# Tuning a nanobody against an SCP2 sterol-binding domain

The surface covered by this nanobody was mostly helical. It ran from the target's N-terminal helix, across a central helix and the loop after it, to the C-terminal helix, with charged side chains scattered around a nonpolar patch. The target was an SCP2 sterol-binding domain-containing protein from Actinomycetota, possibly just one domain of it.

Target sequence: MAESVQEFFKELPGRADQSKTAGMNNSYLFDIEGAGQWLVAVEDGTVNVSEGGGDADTTITTSEETMMAVVRGEQNPTTAYMTGKLKIKGDMGAAMKLQKLF

Starting nanobody: QVQLVESGGGLVQPGGSLRLSCAASGFTFSDYNMNWYRQVPGQGLEWVTSILVLGFIFYADSVKGRFTVSRDNPKSTVSLQMNSLKPEDTGVYYCMAREGFLFGKEHWGQGTQVTVSS

Folding the sequences together gives this model.
Amino acid sequence: MAESVQEFFKELPGRADQSKTAGMNNSYLFDIEGAGQWLVAVEDGTVNVSEGGGDADTTITTSEETMMAVVRGEQNPTTAYMTGKLKIKGDMGAAMKLQKLF
Amino acid sequence: QVQLVESGGGLVQPGGSLRLSCAASGFTFSDYNMNWYRQVPGQGLEWVTSILVLGFIFYADSVKGRFTVSRDNPKSTVSLQMNSLKPEDTGVYYCMAREGFLFGKEHWGQGTQVTVSS
Repeated sequence: MAESVQEFFKELPGRADQSKTAGMNNSYLFDIEGAGQWLVAVEDGTVNVSEGGGDADTTITTSEETMMAVVRGEQNPTTAYMTGKLKIKGDMGAAMKLQKLF
Repeated sequence: QVQLVESGGGLVQPGGSLRLSCAASGFTFSDYNMNWYRQVPGQGLEWVTSILVLGFIFYADSVKGRFTVSRDNPKSTVSLQMNSLKPEDTGVYYCMAREGFLFGKEHWGQGTQVTVSS
């Protein structure tokens, strides 16, 4: 049902599975060019999402098109990163844990 | 030993239905996002649908309303119900499992042929 990044980030906290995110203590800034910024904080299994920027362990910068293609499984996220369609700054170990949220 | 085995393909008339199944073994199935792709003759590999670990489900525009994906984690299977099939749905359908956002593992099945022809 999520067809936009806004819908995806809105639904994400309610879909988070605490058994999958237990032990995660990470924060992510999603800077979606042309759409906005979302701060995702995972604190020991609890996922909180707020609209707007802020400090985070890892910053993900990409377009809305690339973000939705990656989220829905159409675009391989490693390929998107390697080709520059998705940029990652900060804690790369935290970035690798992102699949626990998607 | 990782395996993904697709089944359920065949020949069907336009407007017909098929149900594909993908049986997985050798990895922790519940940790993987599951995907269906198809290879259409004369075209590249085309994404069809995904069902994510957290329950998000996505469909390509060309199959929305006709295809339904589901997964059964205890049985380590993902299924694709295909209704109202069209000749353009003809192709080899692959199940794919992806773990990890970056540098994660992808596992691919061998594919099952679906032919929609009158």

Every structure and every change in binding described here was computed, and none was observed in an experiment. Numbering runs sequentially along each chain rather than following an antibody scheme. Each round mutated the current lead, which at first was the starting nanobody.

## The CDR3 tip and its surroundings

Round 1 tried F101Y. This CDR3 phenylalanine sat among the target's V70, P77, L86, L98 and F102. With this mutation, the binder was predicted to bind much less strongly, and no reliable complex emerged. Tyrosine adds only a hydroxyl, but in such a nonpolar pocket that group would probably need both extra room and a hydrogen-bond partner.

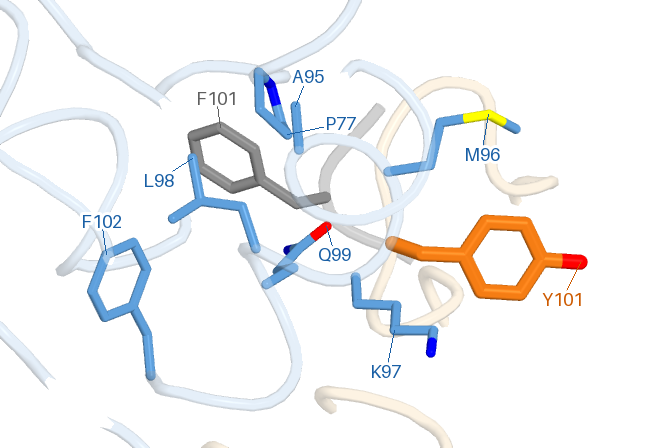
F101Y near target P77, L98 and F102, with the old side chain in gray, the new one in orange and target residues in blue. In every panel, a dashed line is a polar contact in that particular model; the description keeps to bonds found in a majority of the models.

Round 2 combined F58V+F101L, changing that same pocket residue along with a CDR2 ring that rested on target A2, V71 and R72. Against the current lead, the pair sharply lowered predicted affinity, and again the binder could not be placed with confidence. Both replacements were hydrophobic but smaller, so they may have left gaps, though their effects could not be separated.

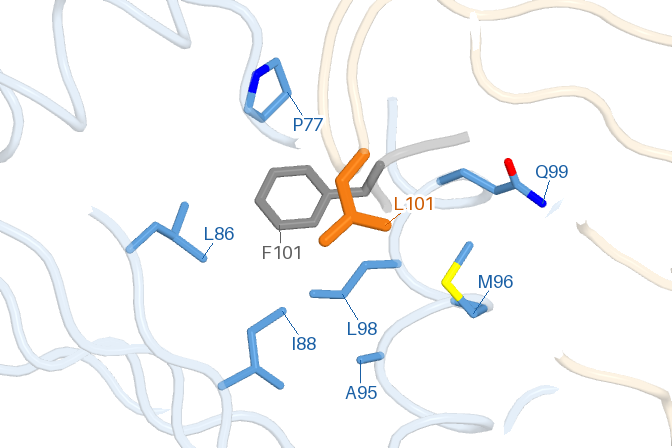
F101L beside target P77, L86, I88 and L98.

Round 3 was D31A+G100Y. In CDR1, D31 formed a salt bridge with target K20, while the backbone of CDR3's G100 hydrogen-bonded to target Q99. When these were introduced, the modelled complex was far weaker. A31 made no lasting contact, and Y100 only grazed target P77 and Q99. The binder's R98 also lost its hydrogen bond to the backbone of target G73, and its F101 left target L86. A bulky ring replacing glycine may have distorted the loop, although the lost salt bridge could have contributed.

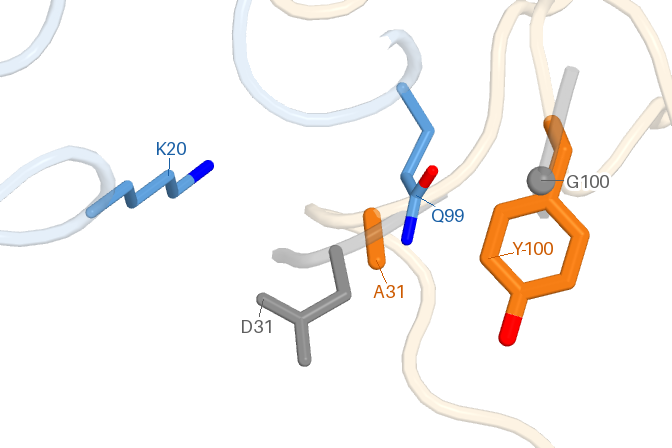
D31A and G100Y with target K20 and Q99.

## CDR2 and the flanks of CDR3

Round 4 tested L52N, at a CDR2 leucine that lay against the target's terminal F102. With asparagine there, the binder was predicted to grip the target better, and it became the current lead. N52 hardly reached F102, and the binder's V53 and L54 lost contact with target K20 and F102, respectively. Meanwhile, framework W47 gained a hydrogen bond to the backbone of target R72. A smaller, polar residue may have let CDR2 settle differently, but the contacts did not clearly explain the gain.

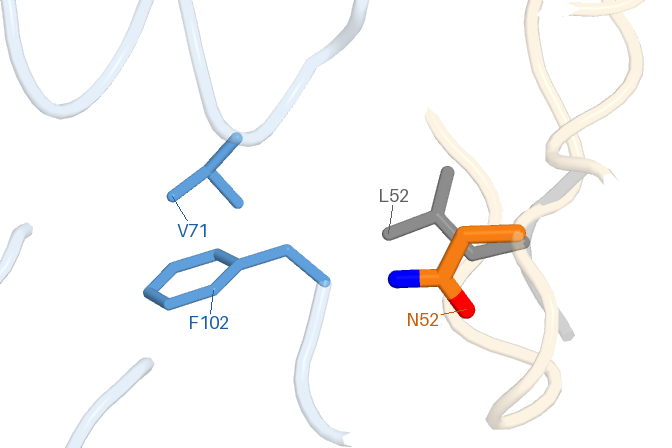
L52N next to target V71 and F102.

Round 5 paired F58Y+K105P. The binder's F58 covered target A2, V71 and R72, whereas its K105, in CDR3, had no persistent partner. So edited, the binder was expected to bind far less strongly, and it had no dependable docked position. The hydroxyl might have suited that patch poorly, or proline might have forced an awkward bend in CDR3.

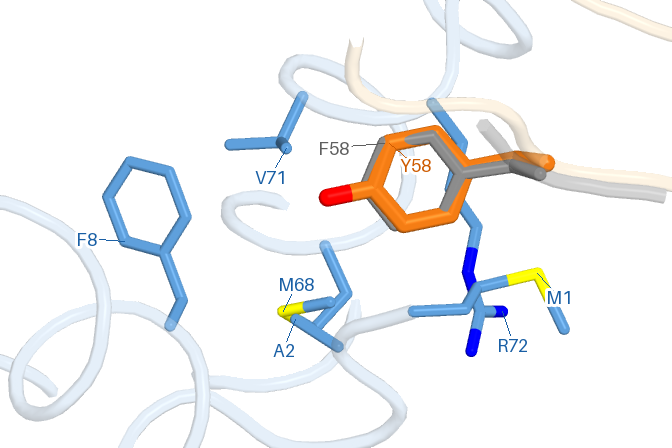
F58Y among target A2, F8, V71 and R72.

Round 6 made G55Y, at a CDR2 glycine whose backbone hydrogen-bonded to target R15. Relative to the current lead, this raised predicted affinity, and it was carried forward. Y55 kept the backbone bond, while the bond from the binder's W47 to target R72 disappeared. The new ring showed no packing of its own, so any benefit may have come from restricting a flexible loop.

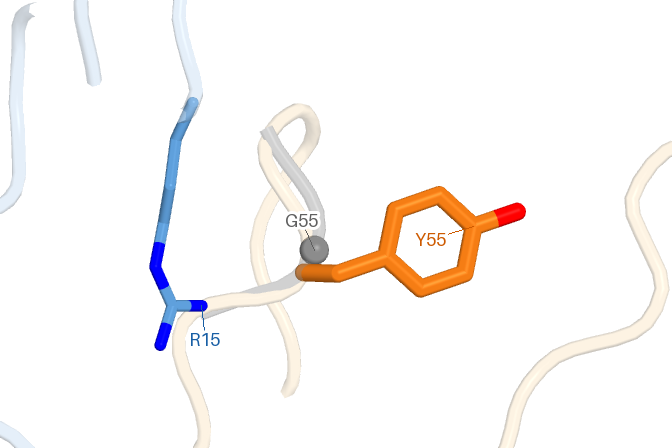
G55Y alongside target R15.

Round 7 introduced G104E, where the CDR3 glycine only brushed target T78. The computed complex was about as tight as before, and the lead stayed unchanged. E104 lay against target P77 and T78 and hydrogen-bonded to both the backbone and side chain of T78. The binder's F101 gained target M96 but lost V70, while its R98 and F103 stopped packing on target N76 and T78, respectively. The gains and losses apparently cancelled.

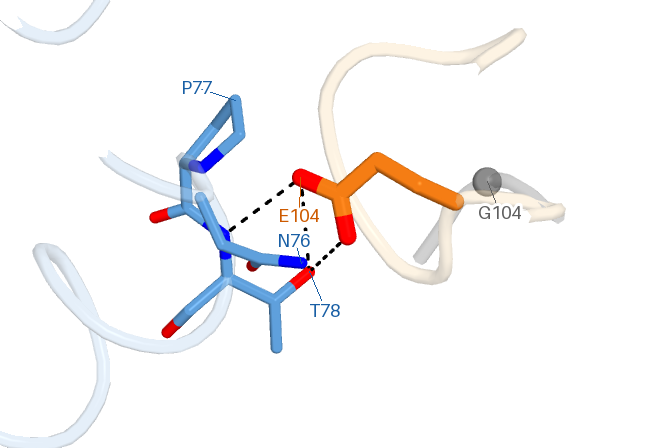
G104E near target N76, P77 and T78.

Round 8 was E106S, removing a CDR3 glutamate that hydrogen-bonded to target N76. With serine, the predicted grip was much worse. S106 scarcely touched N76, and the return of the bond between binder W47 and target R72 did not compensate. Serine was probably too short to replace the carboxylate as a partner for the asparagine's amide.

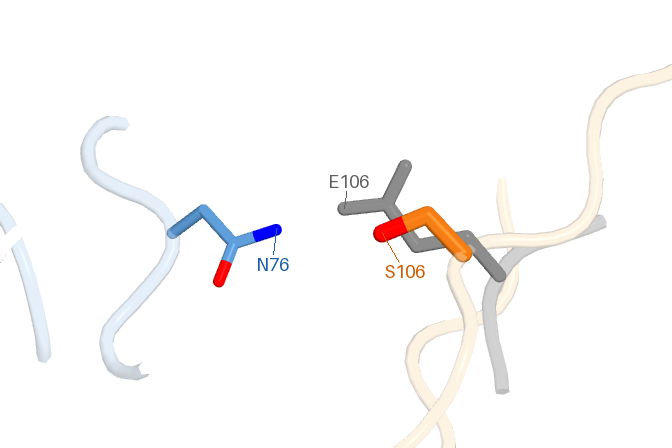
E106S opposite target N76.

Round 9 tried G100S. In the current lead, this binder glycine made only glancing contact with target P77 and Q99. Given a serine, the binder was predicted to bind less strongly. That was despite a backbone hydrogen bond from S100 to target Q99, and the binder's Y59 also lost contact with target M1. Together with round 3, this suggested that the loop needed glycine's compactness or its freedom of backbone angles.

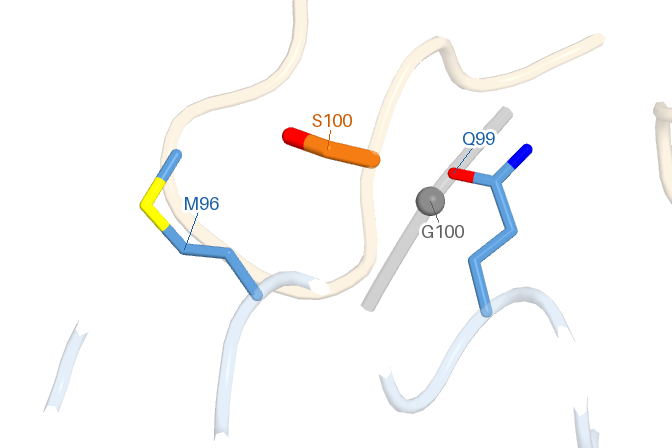
G100S beside target M96 and Q99.

## CDR1 and CDR2 at the target's terminal helices

Round 10 tested F56L. This CDR2 ring spread across target A2, F8, E11 and R15. Compared with the current lead, the mutation greatly lowered computed affinity. L56 reached only F8 and R15. Hydrogen bonds were also lost between binder N33 and the backbone of target F102, and between the binder's Y55 backbone and target R15. A broad aromatic face seemed to support the surrounding interface in a way that leucine could not.

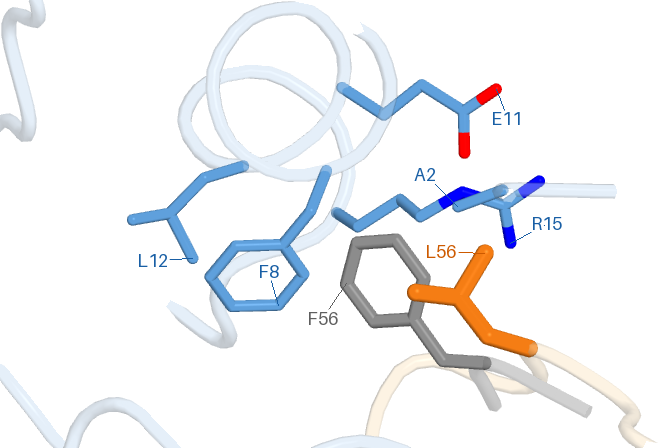
F56L against target A2, F8, E11, L12 and R15.

Round 11 made D31Q, replacing the binder's salt-bridge partner for target K20. With glutamine in place, the modelled complex was essentially no different, and the mutation was not adopted. Q31 had no stable contact, so the bridge appeared to be worth little, as is common for ion pairs exposed to water. That pointed toward G100Y as the larger problem in round 3, although D31A was never tested alone.

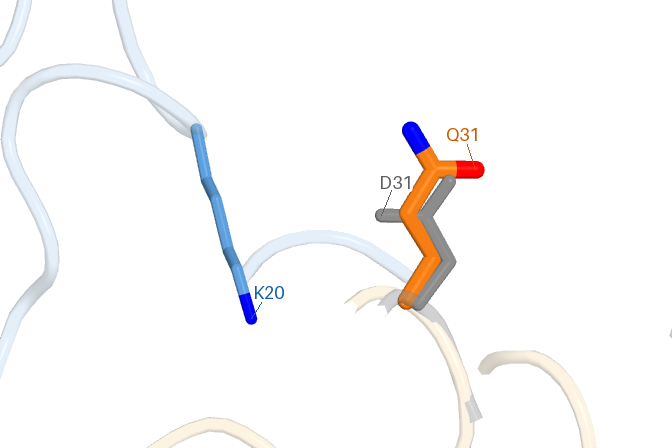
D31Q near target K20.

Round 12 was N33D, at the CDR1 asparagine that hydrogen-bonded to the backbone of target F102. With aspartate, the binder was expected to grip far worse, and no trustworthy binding pose was found. The two side chains are similar in shape, but aspartate cannot donate the amide's hydrogen bond. F102 also ended the target chain shown, so its terminal carboxylate may have repelled the new negative charge.

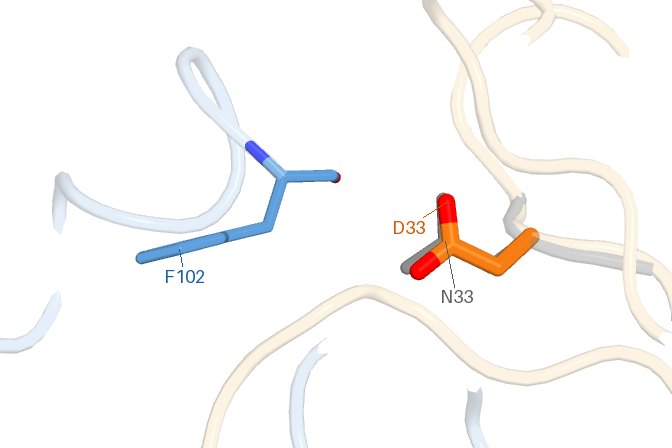
N33D overlaid on the earlier design's pose, with target F102.

Round 13 introduced L54F. This CDR2 leucine nestled against target R15, A16 and L101. With the larger residue, the binder was predicted to bind less strongly. F54 kept those neighbors and added target L12, D17, K20 and K100, and binder W47 regained its bond to target R72. However, the binder's F56 and Y59 lost target A2 and M1, respectively. The ring may have won its extra contacts by shifting CDR2 away from the target's N-terminus.

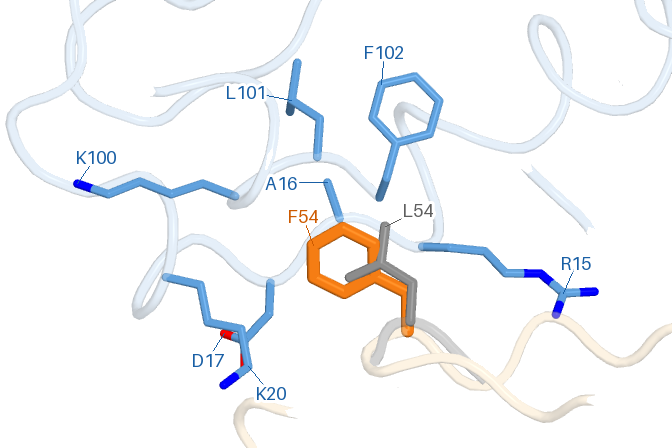
L54F among target R15, A16, D17, K20, K100 and L101.

## Across the rim and the central pocket

Round 14 combined I57E+G104E. In CDR2, I57 rested on target M1, while CDR3's G104 just skimmed target T78. Measured against the current lead's prediction, the pair raised affinity, and both were kept. E57 made little contact with M1, while E104 packed against target P77 and hydrogen-bonded to T78 through both its backbone and side chain. The CDR3 contacts shifted much as in round 7, but now binder L102 also reached target M92, and binder W47 bonded to target R72.

Since G104E alone had been neutral on the same lead, the gain required I57E, either by itself or in combination. Glutamate may have suited a fairly exposed position better than isoleucine, although no new contact at that position explained it.

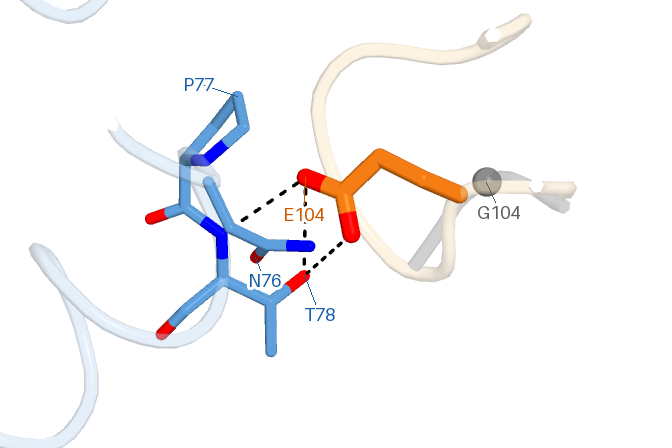
G104E with target N76, P77 and T78.

Round 15 paired N35V+V53I. The binder's N35, in CDR1, lightly touched target R72 and G73, and its V53, in CDR2, was by now back against target K20. When both were introduced, the predicted complex was tighter, making this the current lead. V35 only grazed G73, whereas I53 spanned target K20 and K100. Binder R98 recovered its packing on target N76, though the binder's G100 lost a backbone bond to target Q99 and its L102 left target M92. Isoleucine's extra carbon plausibly fitted the nonpolar stems of the lysines, but neither mutation was tested alone.

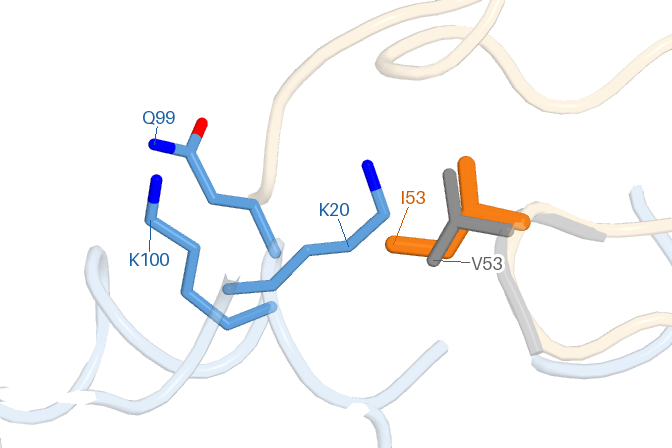
V53I near target K20, Q99 and K100.

Round 16 tried V35A+F58Y. The binder's V35 had marginal contact with target G73, and its F58 still covered target A2, V71 and R72. With this pair, the modelled grip was much worse. A35 made no consistent contact, and both Y58 and the binder's F56 lost target A2. Binder L54 picked up target D17, but the hydrogen bonds from binder W47 and Y55 to target R72 and R15 were gone. A second large loss involving F58Y made its hydroxyl a suspect, though alanine could also have left a cavity in the nanobody.

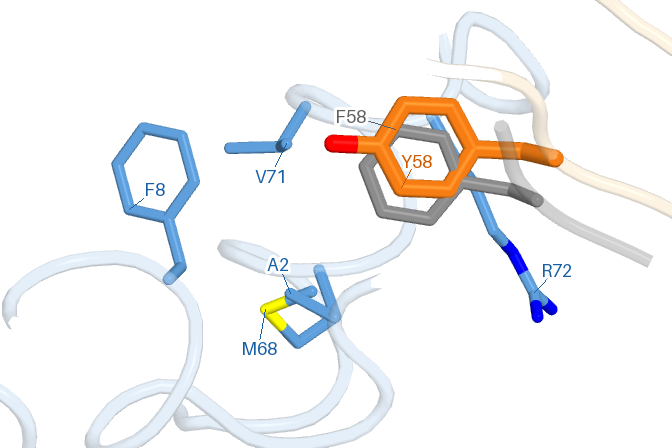
F58Y beside target A2, F8, V71 and R72.

Round 17 was S30Q+L54Y. In CDR1, the backbone of S30 hydrogen-bonded to target K20, while CDR2's L54 lay against target R15, A16 and L101. So changed, the binder was expected to bind less strongly. Q30 preserved the backbone bond. Y54 added target D17, K20 and K100, including a hydrogen bond to the K100 backbone, and binder G100 regained its bond to target Q99. As with L54F, more contact did not help. An aromatic ring probably crowded this site, although S30Q could not be ruled out.

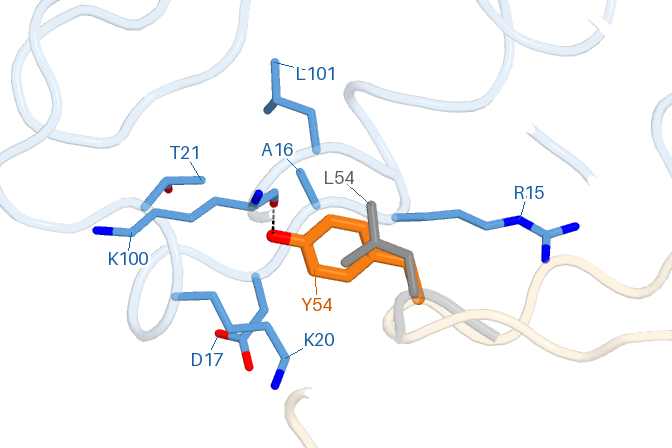
L54Y among target R15, A16, D17, K20, K100 and L101.

Round 18 tested L102H, at a CDR3 leucine packed against target Y81, I88 and M96. From the current lead's baseline, this lowered predicted affinity by a large margin. H102 left that patch and barely met target Q99. The loop rearranged, bringing binder R98 and F103 against target G73, while framework Y37 and W47 lost their bonds to the backbones of target G73 and R72. A polar imidazole was probably a poor match for this greasy surface.

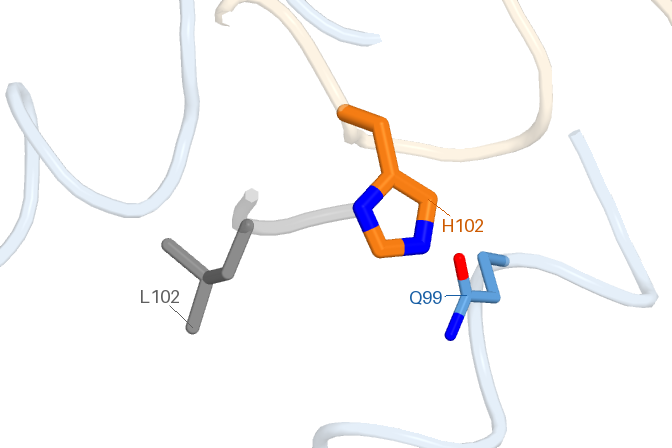
L102H near target Q99, with the earlier binder overlaid on the new pose.

Round 19 combined F101I+E106D. The binder's F101 now contacted target P77, L86, L98, Q99 and F102, and its E106 hydrogen-bonded to target N76. With both introduced, the computed complex was weaker. D106 kept the N76 bond, but I101 no longer reached L86 or Q99. Binder E104 lost its packing on target P77 and its bond to the T78 backbone, and binder I53 traded target K20 for F102. Incomplete filling of the pocket was a likely cause, though the shorter acid may also have pulled on the loop.

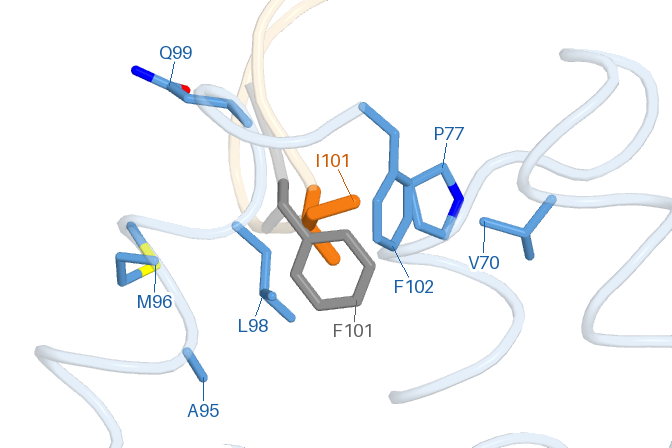
F101I among target V70, P77, L98, Q99 and F102.

## What this surface asks of a binder

The best design overall came from round 15 and carried N35V+L52N+V53I+G55Y+I57E+G104E. It was predicted to bind far more strongly than the starting nanobody, with a confidently modelled interface.

Final nanobody: QVQLVESGGGLVQPGGSLRLSCAASGFTFSDYNMVWYRQVPGQGLEWVTSINILYFEFYADSVKGRFTVSRDNPKSTVSLQMNSLKPEDTGVYYCMAREGFLFEKEHWGQGTQVTVSS

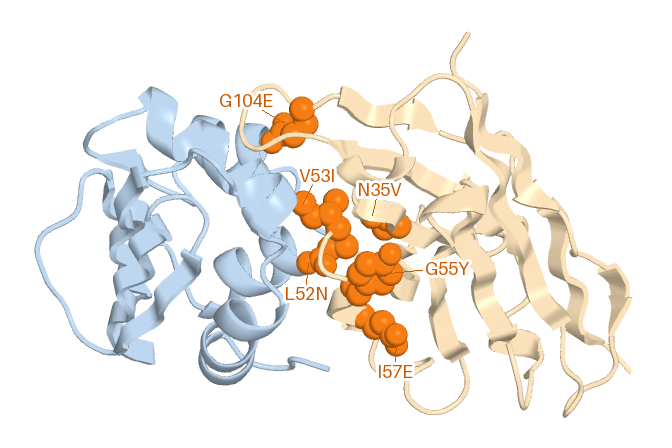
The whole final complex, with the target in pale blue, the binder in pale orange and side chains that differ from the start as orange spheres.

The predictions favored hydrophobic anchors of the right shape. In CDR3, that meant F101 in the pocket lined by target P77, L86, L98 and F102, and L102 against target Y81, I88 and M96. In CDR2, it meant F56 on the target's N-terminal helix, a medium-sized L54 beside target R15 and L101, and probably F58 over target V71 and R72, although that position was only ever changed in pairs.

Among the binder's polar residues, they favored a neutral amide at position 33 for the target's C-terminus and an acid at 106 long enough to reach target N76. Framework Y37 and W47, with CDR2's S50, bonded to the target backbone from R72 to E74 but were never varied. The binder's D31 salt bridge appeared dispensable. The favored changes lay around the anchors: asparagine at 52, tyrosine at 55, and, as pairs, glutamates at 57 and 104 and aliphatic residues at 35 and 53.

On these predictions, a binder should avoid smaller or more polar anchors, a negative charge at 33, aromatic bulk at 54 and side chains at the G100 turn. Extra contacts at one position were no guarantee of a better design.